A nanobody against a Nocardia asteroides carrier domain-containing protein

The target is a carrier domain-containing protein from Nocardia asteroides.

Target sequence: MTHAELVSKLVEILGEVTEGAVPPNVDTTGPQSIRALKLTSVKLLAFMVEVEDVLGIEWDDDMAPDTTASFEALAGYIYRQQQEAGAR

Starting nanobody, numbered sequentially along the chain: DVQLVESGGGLVQPGGSLRLSCAYSGSSVRVYIVDWYRQAPGKERELVAGIPLVSWMPADSTNYADSVKGRFTISRDSAKNTVYLQMNSLKPEDTAVYYCNALTIVGITEYYYWGQGTQVTVSS

Backbone model:
């Protein structure tokens, strides 16, 4: 998937996890675009777990601390992981 | 199924310290958060502190009840599947049974598991 397609997919998943509280037209720009939503820790956790499940990935322990702060950072992490898997 | 075993409780004088341990285990489910709760006689169970077990959660996901901030420290050792509660400057008001609680997620459903508890008594 492209980075832009990943951002769109993340918004879709977050909408499902939040039962529609995060709309499809949420602002995905900037380094705080997820953090600005002020999700509870449990909702952020459920989102991250559902992303793993839907995309068939596993988050690494070495993920940068800011990766979960924005859609662009999280999509970038996933994109790089998919490129590494595809190169093999 | 997740199993939780608390240890480290006991009798201590006011101003003293204790370190509680919560060992968690389970064959097929990942534990994402461990919380410490306490319950004094005749009172409701209350949250004391919580810590994520995954590094990709924000640092502010570690939290403390106001009544214990600055005195208690929650920490984890993932290699040992154990969460600790270091309790310093103990007060008689900290007397309670302390429970650990584990959060798992299967699909989009949250599941919570409880330990059996360990008694902490702060008394002269």
């Amino acid at each position: 998937m492209t980075h832009a397609e990943l951002v769109s997919k993340l918004v879709e998943i977050l909408g499902e996890v939040t039962e529609g509280a995060v709309p499809p037209n949420v602002d995905t720009t900037g380094p705080q675009s997820i953090r600005a939503l002020k999700l509870t820790s449990v909702k952020l956790l459920a989102f991250m777990v559902e992303v793993e499940d839907v995309l068939g990935i596993e988050w690494d322990d070495d993920m940068a601390p800011d990766t979960t702060a924005s859609f662009e950072a999280l999509a970038g992490y996933i994109y790089r992981q998919q490129q590494e898997a595809g190169a093999r | 199924d997740v199993q939780l075993v608390e240890s480290g409780g006991g009798l201590v004088q006011p101003g003293g310290s204790l370190r509680l341990s919560c060992a968690y285990s389970g064959s097929s489910v990942r534990v994402y958060i461990v919380d410490w709760y306490r319950q004094a006689p005749g009172k409701e169970r209350e949250l004391v502190a919580g810590i994520p077990l995954v590094s990709w959660m924000p640092a502010d996901s570690t939290n403390y009840a106001d009544s214990v901030k600055g005195r208690f420290t929650i920490s984890r050792d993932s290699a040992k599947n154990t969460v600790y509660l270091q309790m310093n400057s103990l007060k008689p008001e900290d007397t309670a049974v302390y429970y650990c609680n584990a959060l798992t997620i299967v699909g989009i459903t949250e599941y919570y598991y409880w330990g059996q508890g360990t008694q902490v008594t702060v008394s002269s």

All structures and changes in binding described here are computed from modelled interfaces, and none is measured.

The first candidate carries Y32Q in the binder's CDR1, and predicted binding is weaker. Y32 lies against L45 and V49, hydrophobic residues one turn apart on a target helix. With glutamine, the complex cannot be modelled reliably. A polar amide is probably a poor substitute for a broad ring on this surface. The starting design remains the template, the best design so far and the one to which changes are made.

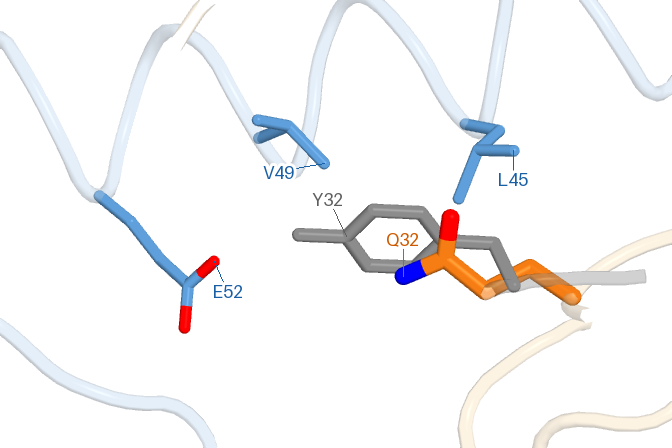
Y32Q beside target L45, V49 and E52, with the old side chain gray, the new one orange and the target's residues blue. Only one of the repeated predictions is pictured each time, with dashes for its possible hydrogen bonds; the text counts only contacts that most of the models share.

With I105F in CDR3, the modelled interface improves. Isoleucine touches target L45, A46 and V49, and phenylalanine keeps these contacts while also reaching V42. The larger ring seems to cover more of the helix's nonpolar face. In CDR2, binder S55 gains a hydrogen bond to the backbone of target M63, and binder W56 meets target T68. This candidate becomes the template.

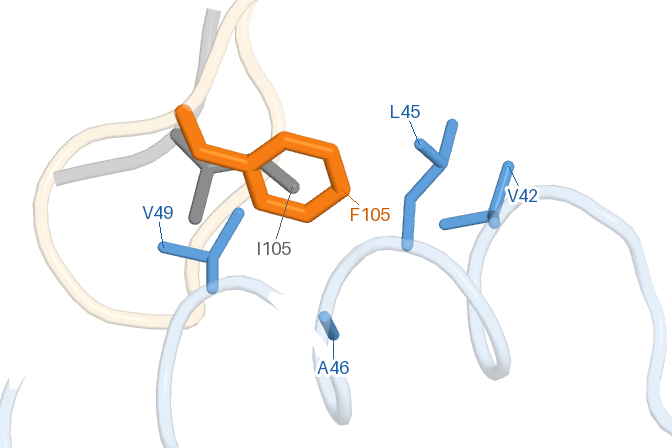
I105F with target V42, L45, A46 and V49.

The combination of R30K in CDR1 with I108R and T109E in CDR3 is expected to enhance affinity. Lysine preserves the salt bridge that R30 makes with target D61. R108 rests against target E50, as isoleucine did, and position 109 has no lasting contact in either form. Binder P58 also gains a contact with target R35. A positive side chain may suit the surroundings of E50, but the three changes arrive together and none can be credited alone. All three enter the template.

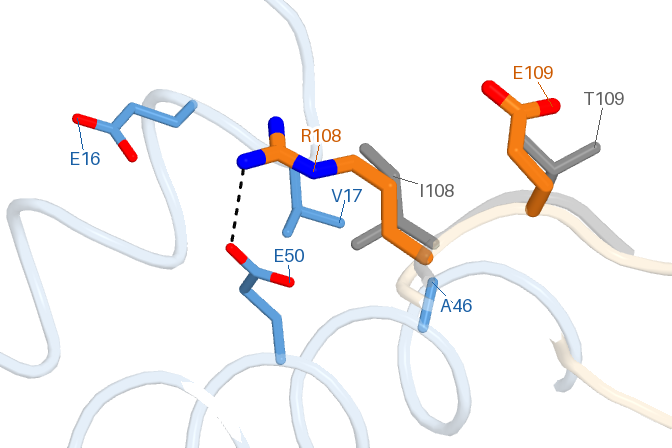
I108R and T109E with target E16, V17, A46 and E50.

M57I, in CDR2, is predicted to impair binding. Methionine stretches across target S41, L44 and L45, whereas the shorter, branched isoleucine reaches only L45. Binder P58 loses target R35, and a new hydrogen bond from binder S61 to target S41 does not make up the difference. Reach appears to matter here as well as hydrophobicity, and M57 stays.

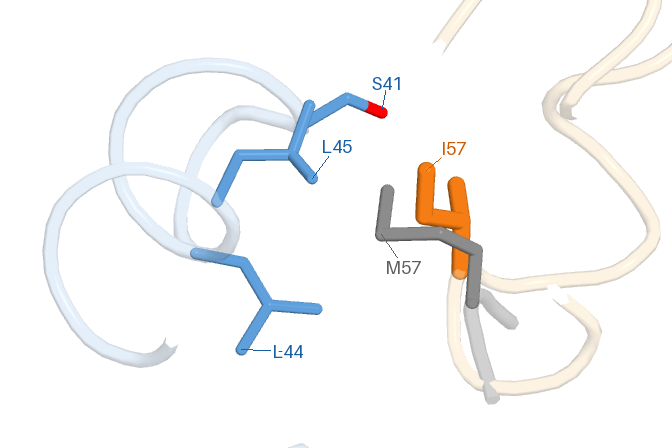
M57I with target S41, L44 and L45.

When the change is Y32I, the modelled interface deteriorates sharply. The tyrosine's contacts with target L45 and V49 give way to a complex with no dependable arrangement. Isoleucine is nonpolar, so the result suggests that this site also needs the size or flat shape of the ring. The template keeps Y32.

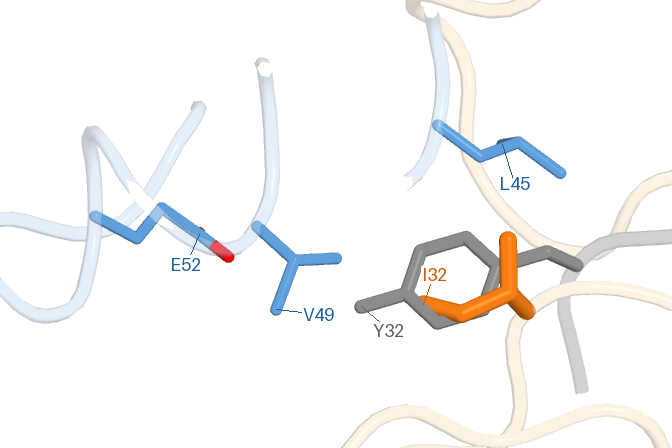
Y32I with target L45, V49 and E52.

G107L, in CDR3, is predicted to be harmful and is not adopted. Glycine only grazes target V49, and leucine finds no consistent partner. The contacts say little about the cause, although glycine permits backbone angles that this loop may need.

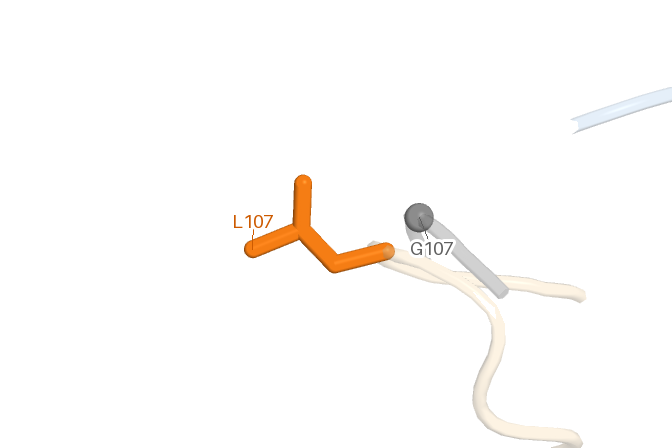
G107L, with no target residue near enough to be drawn.

Predicted binding is much weaker with Y32L. Leucine still touches target L45 but no longer reaches V49. Elsewhere, binder S55, P58 and E110 lose their respective contacts with target D62, R35 and V42. By spanning both L45 and V49, tyrosine may help seat the whole nanobody, and it is again retained.

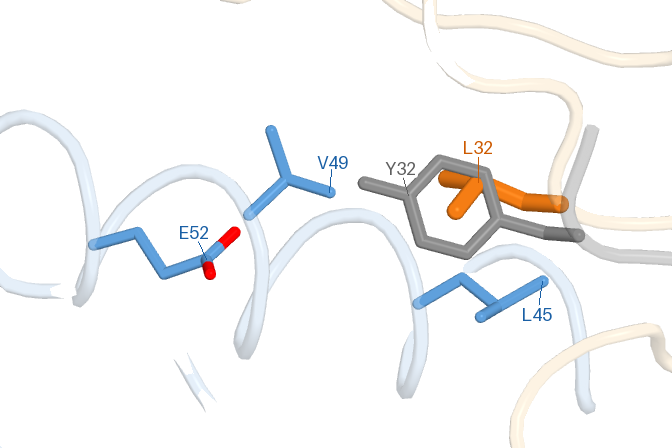
Y32L with target L45, V49 and E52.

A candidate combining I33L, P58S and Y112F, one change in each CDR, is expected to reduce affinity greatly. I33 sits against target L45, while leucine only skims V42 and L45. Serine gives up the proline's contacts with target R35 and L44 for a faint one with P65, and phenylalanine loses the tyrosine's light touch on target V42. Binder L103 settles against V42, but binder E110 leaves it and S55 leaves target D62. Each changed position loses some contact, so the cost cannot be assigned to one. The template is unchanged.

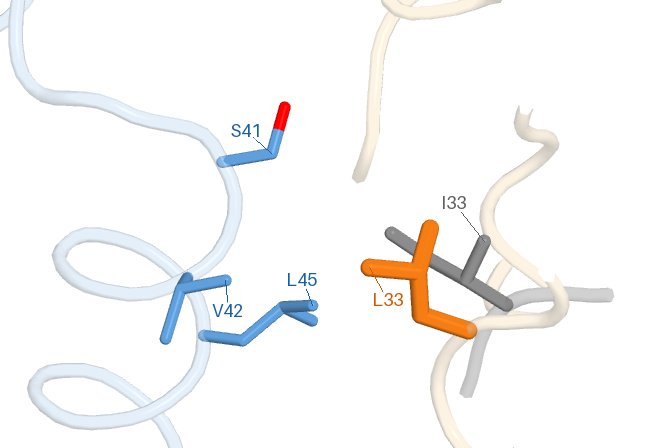
I33L with target S41, V42 and L45.

S55N, in CDR2, is predicted to be harmless, with binding about the same. Serine forms hydrogen bonds to the backbone of D61 and M63 in an acidic target loop and lies against D62. Asparagine keeps the D62 contact and bonds to D61 backbone to backbone, without the bond to M63. Either small polar residue seems to fit, and the template keeps serine.

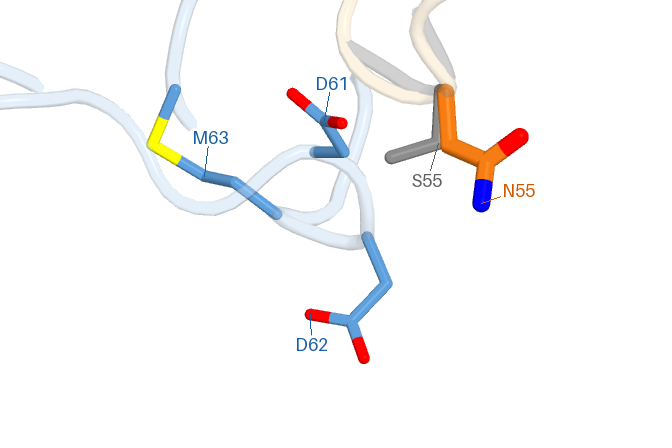
S55N with target D61, D62 and M63.

Together, Y32S, F105H and R108N are predicted to impair binding severely. In the template, Y32 and F105 cover the target helix around L45 and V49, and R108 meets target E50. The candidate yields no trustworthy model of the complex. Placing polar residues at both aromatic positions plausibly strips away much of the hydrophobic contact, though the individual effects cannot be separated. None of the changes is kept.

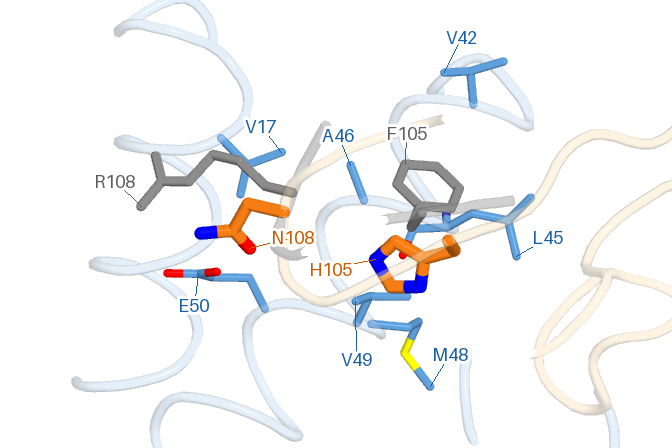
F105H and R108N laid onto the earlier design's pose, with target residues including L45, A46, V49 and E50.

With K30R, Y32V and S55A, the modelled interface deteriorates greatly. No reliable binding geometry emerges to replace the template's, in which K30 pairs with target D61, Y32 covers target L45 and V49, and S55 bonds to the target loop. Valine is a likely contributor, given the other replacements of Y32, but alanine also removes a hydroxyl and neither is tested alone. The template stands.

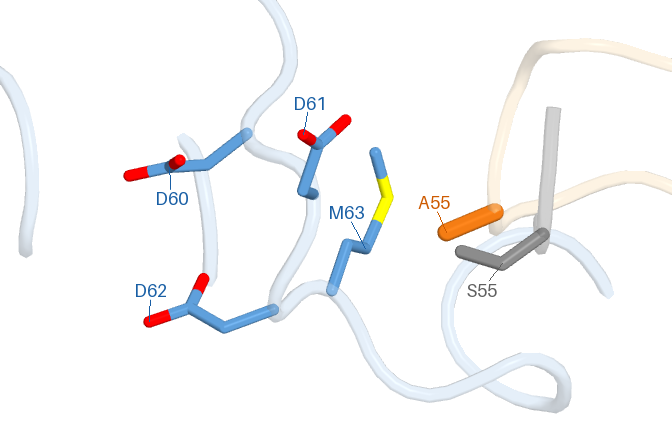
S55A with target D60, D61, D62 and M63.

M57Y is expected to reduce affinity substantially. Tyrosine touches target S41 and L45 and adds a hydrogen bond to S41, but loses the methionine's contact with L44. Binder S55 and P58 also part from target D62 and R35. Like isoleucine, the rigid ring seems unable to follow the surface as a flexible, unbranched chain does, so methionine remains.

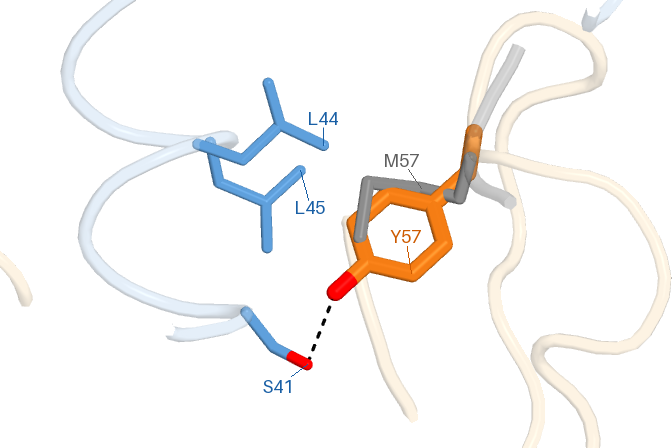
M57Y with target S41, L44 and L45.

The CDR3 change L103Y is predicted to be very harmful. Leucine brushes target V42 and L45, and tyrosine presses more fully on L45. Binder S61 gains a hydrogen bond to target S41 and binder R108 a salt bridge with target D53, while binder P58 and E110 lose target R35 and V42. The added bulk may shift the nanobody away from a better overall fit. L103 is kept.

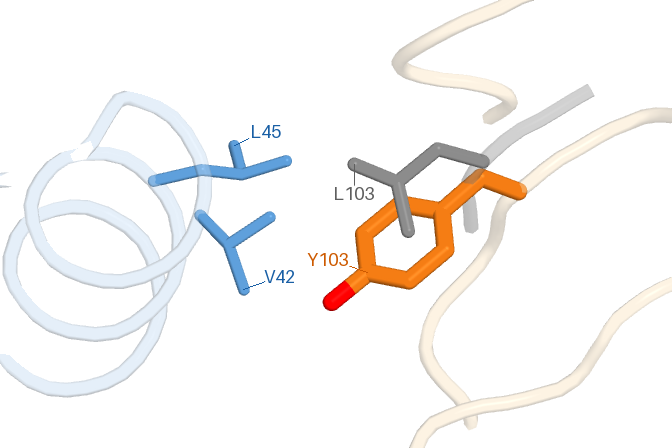
L103Y with target V42 and L45.

With S55D, predicted binding is stronger. Aspartate retains the contact with target D62 and, in place of the serine's bonds to D61 and M63, makes a backbone-to-backbone hydrogen bond with D61. Binder V54 and W56 now lie against target D61 too. Asparagine makes the same direct contacts without a gain, so the benefit may come from how the neighbouring CDR2 residues settle. The contacts do not explain why a negative charge is favored beside an acidic loop. D55 joins the template.

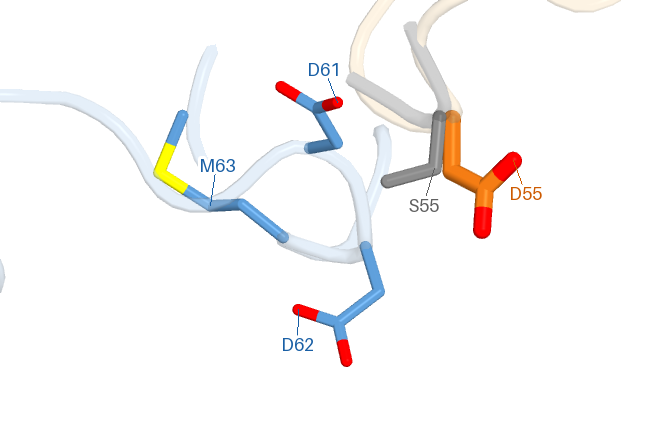
S55D with target D61, D62 and M63.

P58I, also in CDR2, is predicted to impair binding strongly. Proline nestles against target R35 and L44, whereas isoleucine makes no persistent contact. Binder E110 loses target V42, although R108 gains a salt bridge with target E50. The proline ring probably both supplies a contact surface and holds the loop in shape, and it stays in the template.

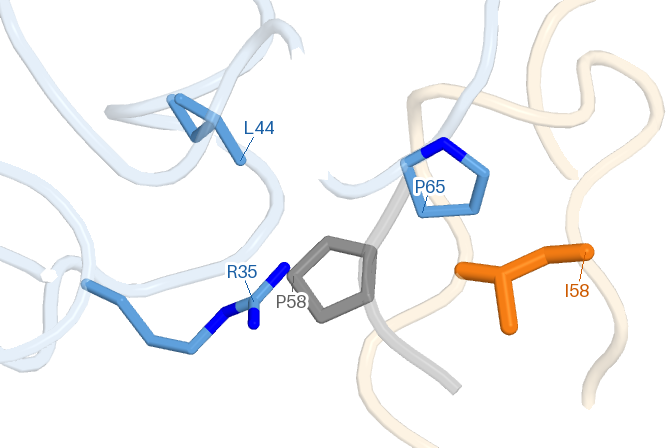
P58I with target R35, L44 and P65.

The modelled interface deteriorates with D55Y. Tyrosine keeps the backbone hydrogen bond with target D61 but loses the contact with D62. Binder V54 comes away from D61, and binder W56 loses a backbone hydrogen bond with target M63. A large ring appears to disturb the close fit of the two loops, so aspartate is retained.

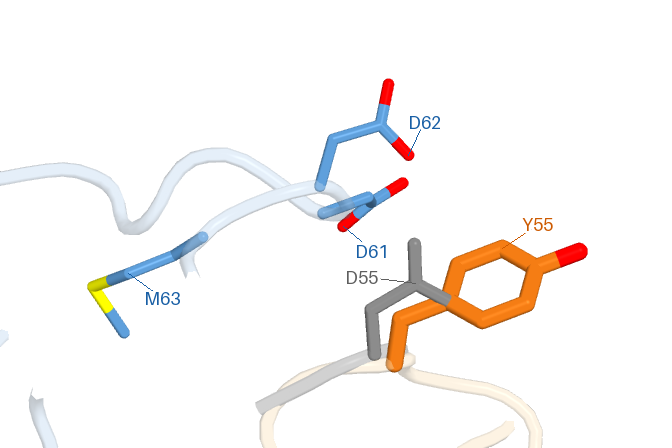
D55Y with target D61, D62 and M63.

Predicted binding is far weaker for the CDR3 change E110M. Both side chains touch target V42. Binder R108 gains salt bridges with target E50 and D53, and binder S61 a hydrogen bond with target S41, while binder P58 loses target R35. These exchanges do not readily explain so large an effect, though glutamate may help organize CDR3. E110 remains.

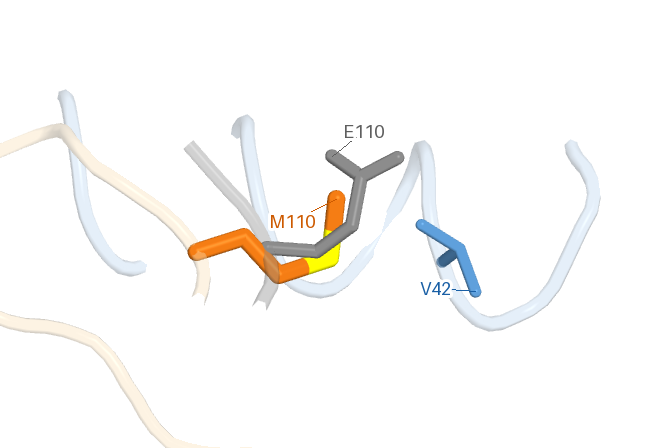
E110M with target V42.

Y112V, further along CDR3, is expected to reduce affinity. The tyrosine's slight contact with target V42 disappears, and binder R108 gains a salt bridge with target E50. So little contact is lost that the ring may matter mainly as support for its own loop. The template keeps Y112.

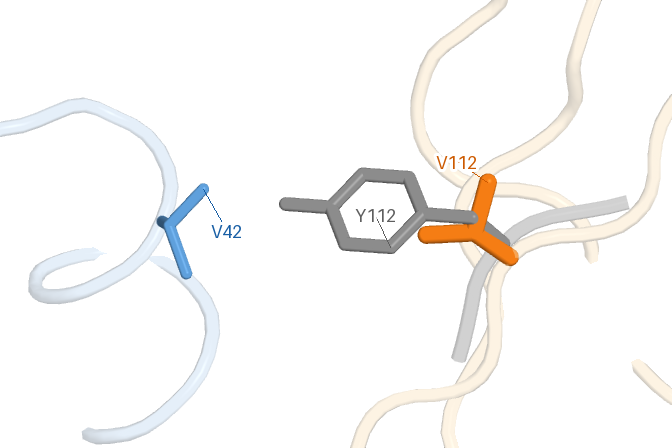
Y112V with target V42.

Combining K30R, D55E and F105I is predicted to be highly harmful. Arginine maintains the salt bridge with target D61, and isoleucine touches target L45, A46 and V49, as phenylalanine does in the template. The longer glutamate, however, only skims target D61, M63 and P65, without the aspartate's backbone bond or D62 contact. Binder V54 and W56 lose D61, and W56 loses its backbone bond with M63, while R108 gains a salt bridge with target E50. A loosened CDR2 and the reversal of the favorable I105F may both contribute. The candidate is set aside.

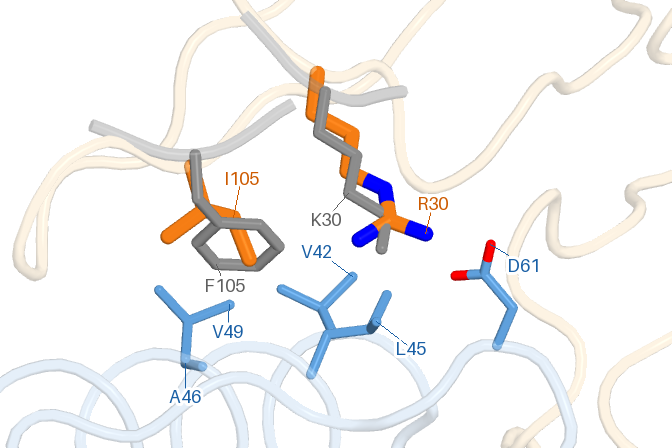
F105I and K30R with target V42, L45, A46, V49 and D61.

The best design overall is the template carrying R30K, S55D, I105F, I108R and T109E. Its interface is modelled with confidence, and its predicted binding is much stronger than that of the starting design.

Final sequence: DVQLVESGGGLVQPGGSLRLSCAYSGSSVKVYIVDWYRQAPGKERELVAGIPLVDWMPADSTNYADSVKGRFTISRDSAKNTVYLQMNSLKPEDTAVYYCNALTFVGREEYYYWGQGTQVTVSS

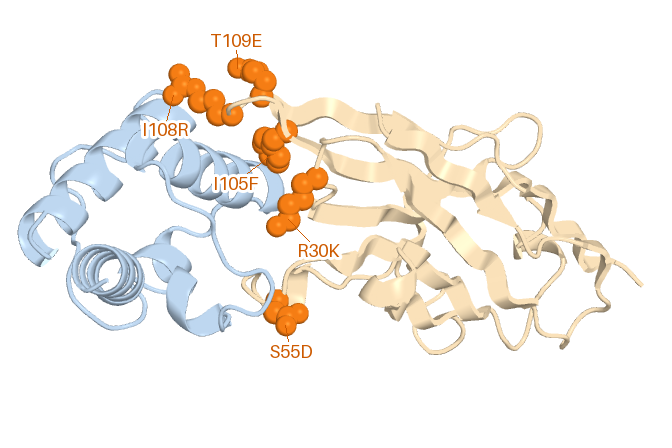
The whole final complex, with the target pale blue, the binder pale orange and the side chains that differ from the start as orange spheres.

The predictions favor a binder that covers the target's hydrophobic helix face around L45 and V49 with well-fitted side chains: tyrosine at 32 and phenylalanine at 105, with I33 alongside. Flexible M57 and rigid P58 extend this cover to target L44. Binder W56, never varied, links target L45 and M48 to the loop around W59 and M63. At that acidic loop, the favored design has a short aspartate at 55, bonding through its backbone, and a positive residue at 30 paired with target D61. In CDR3 it places R108 by target E50 and E110 by target V42.

The predictions disfavor smaller or non-aromatic residues at 32, branched or aromatic replacements for M57, and added bulk at 55, 103 or 107. They also favor keeping P58, E110 and Y112. New salt bridges and hydrogen bonds appear in several candidates with weaker predicted binding, so such additions are a poor guide unless the fit against both the target helix and the acidic loop is preserved.